User: What surface does this minibinder cover on its target, a LuxR family transcriptional regulator from Alicyclobacillus ferrooxydans?

Target: MKYQEQKTQAGVYHIKNKRNQLSFVDSTRNINTIQRQRFMLEHHTHPNKSLQADWDKFGADAFAFEVLEILEKEPDEYYDLKGSLKKLKEKWVQQLQPVGHTGY

Starting binder: DIDEEKEMKKAIKRLKKIALAFLDLEDDDEIDEETLEELLNMLKKLAKSENIKYFSEDDIYKLVKEAIEEYRKRRRKRRRRRKKKASQ

Here is the predicted structure of the unmutated complex.
């Protein structure tokens, strides 16, 4: 069952290359952007050149698309969505960046 | 040059179809800045890969505007059909 919150859910996701364990980690105001990220990769137009190159090399089956965390929005008029997404992304980048591996 | 113009129009038509498909991935009332930037970047790369002659960045912006207008038109038509059907 999908609620209206999923339509506007902000959060952090990754596109993981299962062959080398590298991840493209990004934040978004709308987690449904994953569908568009895949579309861009399929059309060879993704803005991240190294991700696109590996997509073209290893094929779509090598990649996993996963939501890492949905941002809990505070019902506060001082809420800084952009800053909160930046912090959440930085947290996940640090957690997913393994020793000896670099991200996309 | 008639053959060249025909091929260019075919390529532009393909780009517009791709733009519409990209927009249709979500049933979204509002096209945010992130989506617009993604669409522009995608179409710029596709136009380059298609080697479309005389297709400027202004032409890409016009194509994006046309795709968004067509997308919004289709959404309004779908909404009117759903509203009309629900009231019967």
């Amino acid at each position: 069952m999908k609620y209206q919150e999923q339509k506007t859910q902000a959060g952090v996701y990754h596109i993981k290359n299962k062959r080398n364990q590298l991840s493209f980690v990004d934040s978004t105001r709308n987690i449904n952007t994953i569908q568009r990220q895949r579309f861009m990769l399929e059309h060879h137009t993704h803005p991240n050149k190294s991700l696109q190159a590996d997509w073209d090399k290893f094929g779509a089956d090598a990649f996993a698309f996963e939501v890492l965390e949905i941002l809990e929005k505070e019902p506060d008029e001082y809420y800084d969505l952009k800053g909160s997404l930046k912090k959440l992304k930085e947290k996940w980048v640090q957690q997913l960046q393994p020793v000896g591996h670099t991200g996309y | 040059d008639i053959d060249e113009e025909k091929e260019m129009k075919k390529a532009i038509k393909r780009l517009k179809k791709i733009a519409l498909a990209f927009l249709d991935l979500e049933d979204d009332d509002e096209i945010d800045e992130e989506t617009l930037e993604e669409l522009l970047n995608m179409l710029k790369k596709l136009a380059k890969s298609e080697n479309i002659k005389y297709f400027s960045e202004d032409d890409i912006y016009k194509l994006v505007k046309e795709a968004i207008e067509e997308y919004r038109k289709r959404r309004r038509k779908r909404r009117r059909r759903r509203k009309k059907k629900a009231s019967q």

Model: It covers a target helix bearing Arg36, Phe39 and Met40, plus the flanking loops, so it faces a positive charge beside a hydrophobic patch. All structures and binding effects here are computed, and confirming them would take experiments.

User: What happens with L23S and E26P?

Model: The backbone of binder Leu23 hydrogen-bonds to target Arg36, while Glu26, in the binder's loop, forms a salt bridge with Arg36 and contacts target Asn30, Asn32 and Thr33. Computed binding goes down sharply. No reliable bound arrangement emerges; proline may distort the loop, but neither edit is isolated.

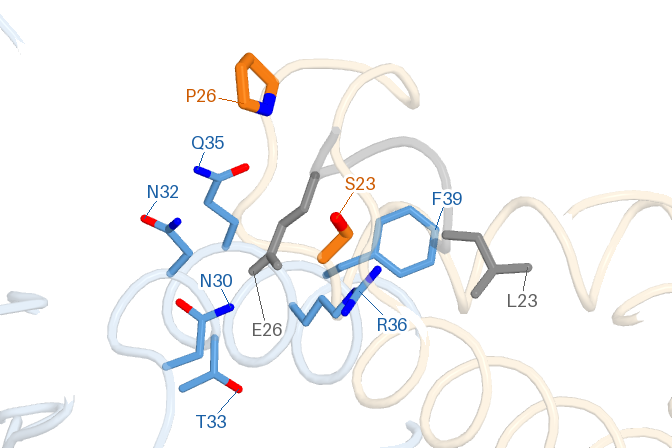
L23S and E26P are overlaid on the earlier pose near target Asn32 and Arg36, with old side chains gray, new ones orange and target residues blue. Each close-up shows one of several predicted models, with close polar atoms joined by dashes; the discussion ignores those that don't recur across predictions.

User: And M42A?

Model: Met42, on the binder's second helix, rests against target Phe39 and Thr45. Predicted affinity is far lower. The binder cannot be placed with confidence, perhaps because alanine leaves a hollow at the hydrophobic patch.

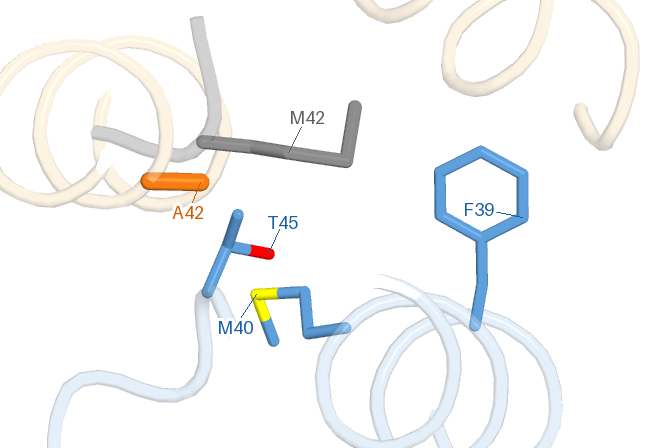
M42A is shown beside target Phe39, Met40 and Thr45.

User: What about A21G?

Model: Ala21, on the binder's first helix, lies against target Phe39. The edit is predicted to be tolerated, though it is not kept. Glycine only grazes the ring, suggesting that this methyl group contributes little.

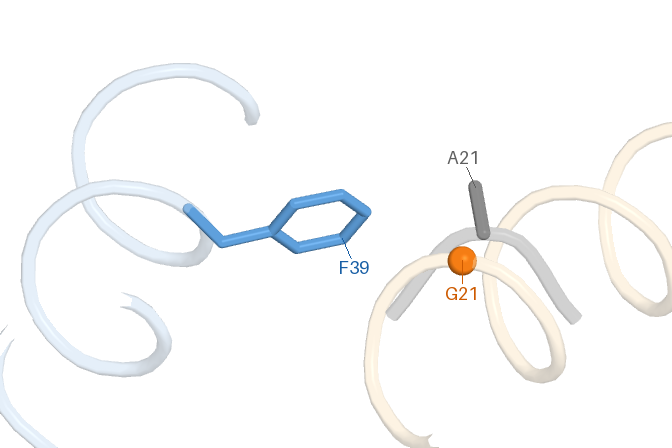
A21G is shown beside target Phe39.

User: How do E34R and E38R fare together?

Model: On the binder's second helix, Glu34 skims target Thr28 and Thr33, while Glu38 hydrogen-bonds to target Gln37 and leans on Met40. The pair is predicted to be very damaging. No dependable pose remains, possibly because the added positive charge repels target Arg36.

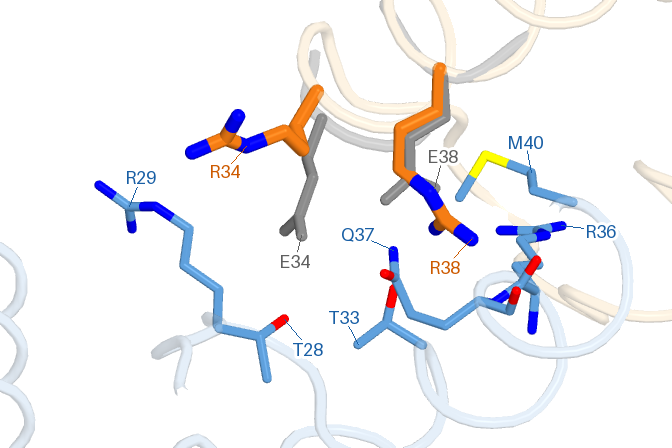
E34R and E38R are overlaid on the earlier pose near target Thr33, Arg36, Gln37 and Met40.

User: And L25V with E26K?

Model: Binder Leu25 touches target Gln35, Arg36 and Phe39, and binder Glu26 pairs with Arg36. Predicted binding is greatly reduced. The binder's placement becomes uncertain; lysine may repel Arg36, although valine, a poor helix former, could also contribute.

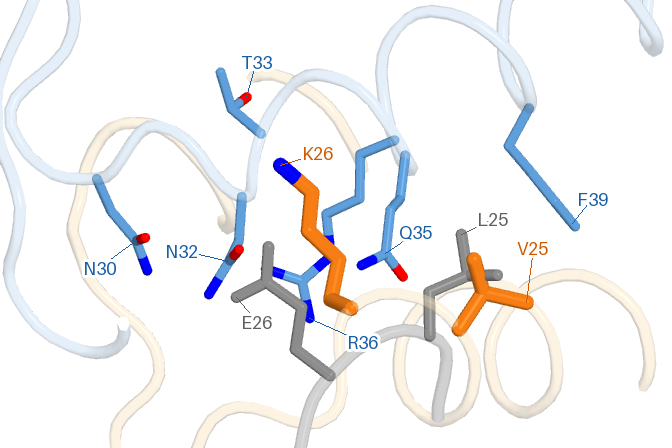
L25V and E26K are overlaid on the earlier pose near target Gln35, Arg36 and Phe39.

User: What does M42Y do?

Model: It replaces the binder methionine that meets target Phe39 and Thr45. Computed binding goes down steeply, with no convincing complex. Since alanine also fares badly, the site probably needs methionine's intermediate size or flexibility.

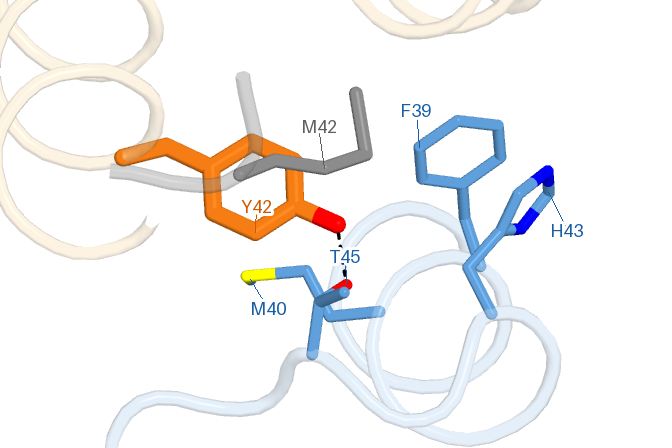
M42Y is shown beside target Phe39, His43 and Thr45.

User: What about E34P?

Model: Binder Glu34 only brushes target Thr28 and Thr33. The edit is predicted to be harmful, so the starting sequence remains the working design. Proline makes no lasting contact, and hydrogen bonds vanish from binder Phe22 and Leu23 to target Arg36, and from binder Asn41 to target Thr45. Its rigid backbone may shift the second helix.

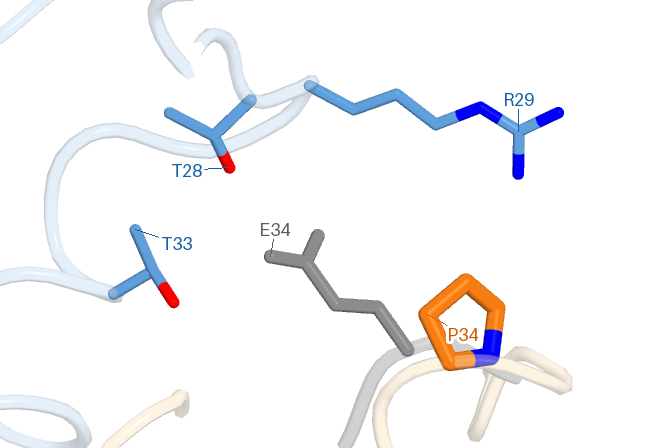
E34P is shown beside target Thr28, Arg29 and Thr33.

User: And T35V?

Model: Thr35, on the binder's second helix, touches target Arg36 and hydrogen-bonds to it. Predicted affinity is higher, and this becomes the working design. Valine still touches Arg36, which gains salt bridges with binder Glu34 and Glu38, and the binder's Leu25 backbone bonds to target Asn32. Binder Phe22 and Leu23 lose their bonds to Arg36, as does Glu26 to target Asn30. Replacing the hydroxyl with a methyl may free the arginine to pair with the acids.

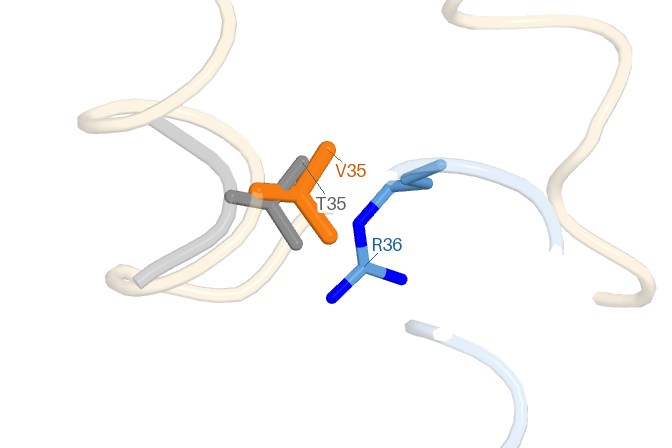
T35V is shown beside target Arg36.

User: What happens with F22M?

Model: Phe22, on the binder's first helix, sits against target Arg36 and Phe39. Predicted binding is reduced. Methionine reaches both, but binder Leu25 loses its bond to target Asn32. A flat aromatic ring may brace these side chains better.

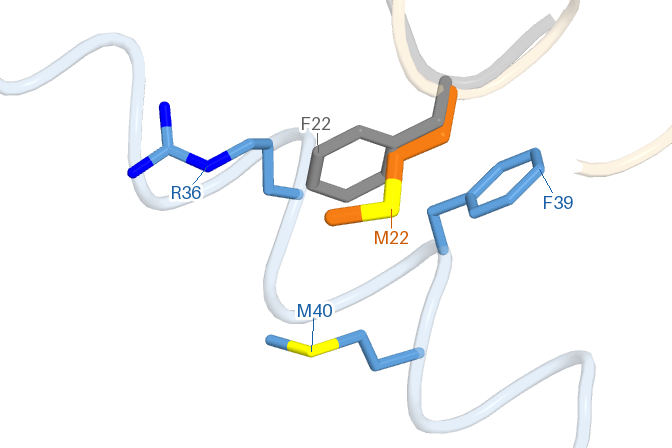
F22M is shown beside target Arg36, Phe39 and Met40.

User: And F22M together with E26D?

Model: Binder Phe22 has those same partners, and binder Glu26 pairs with target Arg36. Predicted affinity is much lower than the working design's. Aspartate keeps the salt bridge and methionine also reaches target Met40, but binder Glu34 and Val35 lose hold of Arg36, and Leu25 its bond to target Asn32. Given the previous step, the shorter acid seems to add a cost, perhaps by repositioning Arg36.

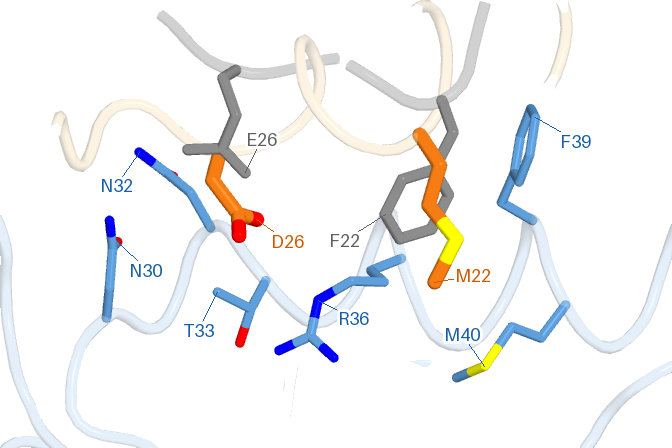
F22M and E26D are shown beside target Arg36, Phe39 and Met40.

User: What does E34R do alone?

Model: Binder Glu34 now forms a salt bridge with target Arg36. Predicted binding is essentially unchanged, and glutamate stays. Arginine pairs with target Asp26 and bonds to the target's Ser27 backbone. Target Arg36 loses its bridge to binder Glu38 but regains the Phe22 and Leu23 backbone bonds, so gains and losses plausibly cancel.

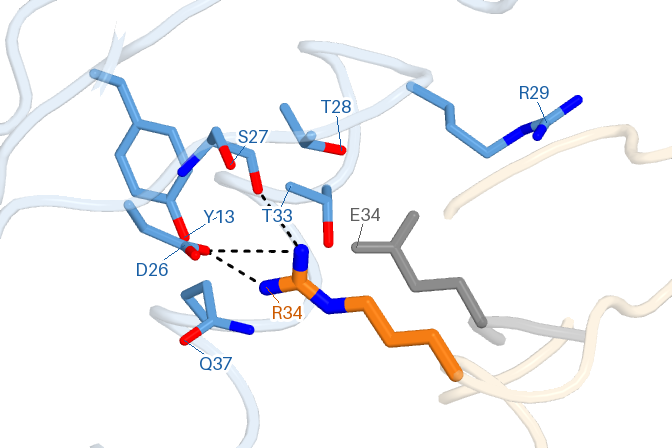
E34R is shown beside target Asp26 and Ser27.

User: And E34S?

Model: It replaces the same binder glutamate paired with target Arg36. Computed binding goes down. Serine hardly reaches Arg36, suggesting that this position benefits from a long, charged side chain able to find a partner.

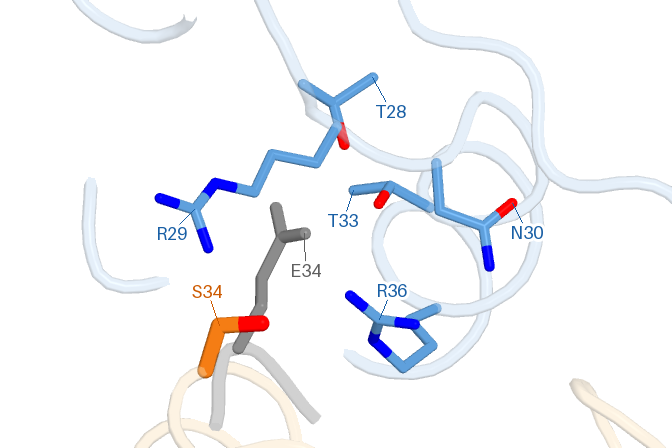
E34S is shown beside target Thr33 and Arg36.

User: How does D27R fare?

Model: Asp27, in the binder's loop, has only glancing contact with target Gln6 and Asn32. The edit is predicted to be harmless, but is not carried forward. Arginine merely brushes Asn32, so charge here probably matters little.

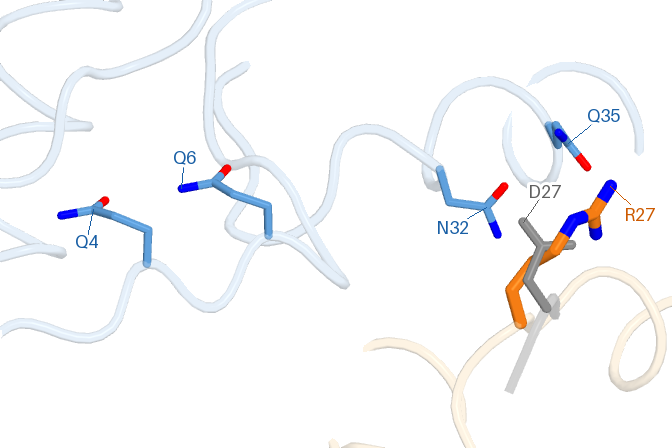
D27R is shown beside target Gln6 and Asn32.

User: What about E26A with R78K?

Model: Binder Glu26 pairs with target Arg36, while Arg78, on the binder's third helix, has no persistent target contact. Computed binding goes up, and both edits join the working design. Ala26 nestles against target Asn32, Thr33 and Arg36, its backbone bonding to Asn32, while Lys78 stays unengaged. Binder Asp28 gains a salt bridge with target Arg29. Arg36 recovers its bonds to binder Phe22 and Leu23 but loses Glu34 and Val35. A small side chain may let the loop settle closer, though this step does not separate the edits.

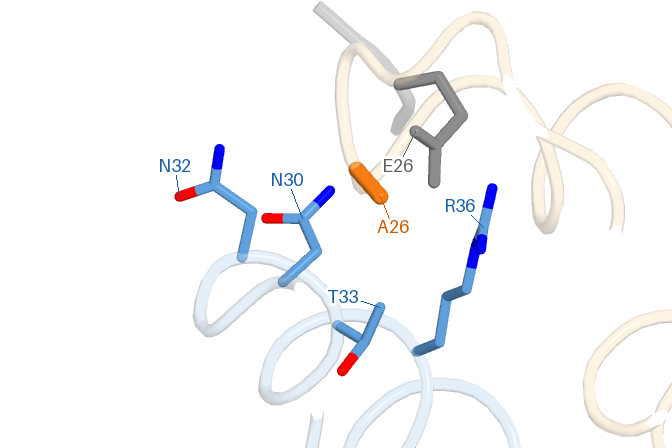
E26A is shown beside target Asn32, Thr33 and Arg36.

User: And L25A?

Model: Leu25, ending the binder's first helix, lies across target Gln35, Arg36 and Phe39. The edit is predicted to be advantageous and is kept. Alanine retains only Phe39, but binder Asp28 gains contact with target Thr33 and a salt bridge with Arg36. The backbone bond to target Asn32 passes from binder Ala26 to Asp27, and binder Ile18 leaves target His43. Less bulk may let the loop seat better.

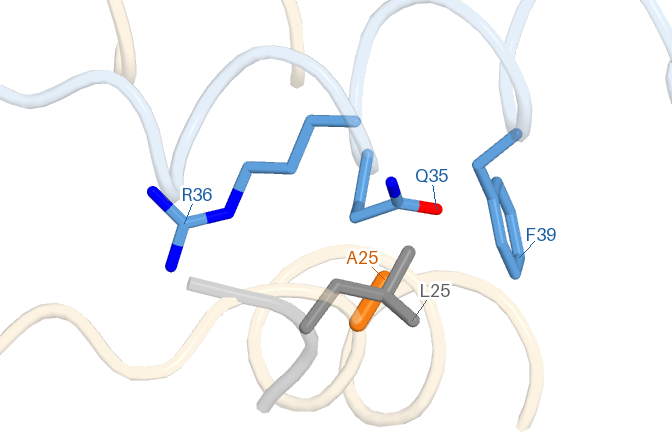
L25A is shown beside target Gln35, Arg36 and Phe39.

User: What does D28E do?

Model: Asp28, in the binder's loop, bridges target Arg29 and Arg36, hydrogen-bonds to Asn30 and touches Thr33. Predicted affinity is far lower. Glutamate keeps Asn30 and Arg36 but loses Arg29 and Thr33. Binder Val35 and Glu38 engage Arg36, while Phe22 and Leu23 lose their bonds to it and Ala25 leaves target Phe39. The extra methylene probably upsets a closely spaced polar network.

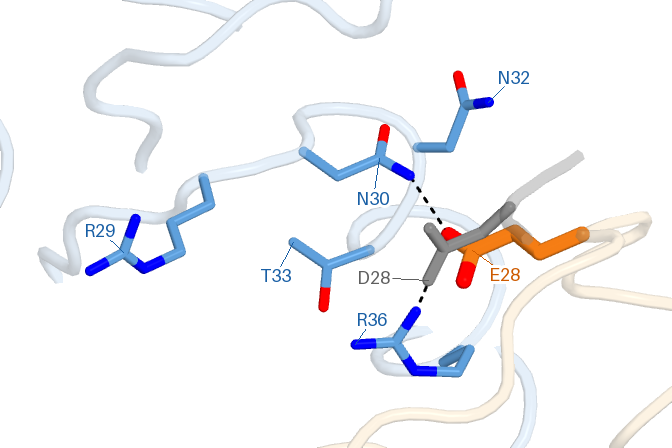
D28E is shown beside target Arg29, Asn30, Thr33 and Arg36.

User: Which design comes out best overall?

Model: The one carrying L25A, E26A, T35V and R78K, whose predicted binding is greatly improved over the start, with a confidently modelled interface.

Final binder: DIDEEKEMKKAIKRLKKIALAFLDAADDDEIDEEVLEELLNMLKKLAKSENIKYFSEDDIYKLVKEAIEEYRKRRRKKRRRRKKKASQ

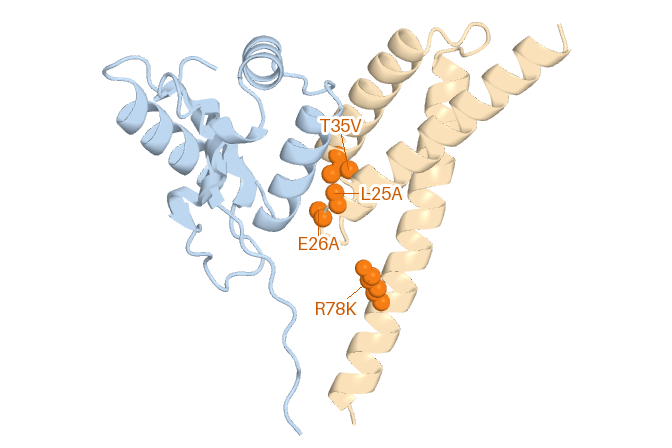
The whole complex shows the target in pale blue and the binder in pale orange, with side chains changed from the start as orange spheres.

User: So what does this target want from a binder?

Model: The predictions favor hydrophobic cover for target Phe39, with an aromatic ring at binder position 22 and methionine at 42, supported by Ile18. Binder Glu38 meets target Gln37 and Met40, while binder Asn41, Lys45 and Leu46 hold the target's Thr45 loop, though these are not tested individually.

They also favor an acidic binder loop: the short Asp28 reaches target Arg29 and Arg36, and binder Glu30 and Asp32 pair with Arg29. Arg36 is further held by binder Tyr71 and the Phe22 and Leu23 backbones. Nearby, the binder does best with alanine at 25 and probably 26, valine at 35, and a long, charged residue at 34.

They disfavor alanine or tyrosine at binder position 42, methionine at 22, a longer acid at 28, and proline or serine at 34. Proline, lysine or aspartate at 26 and arginine at 38 also look risky, although each appears only in paired edits.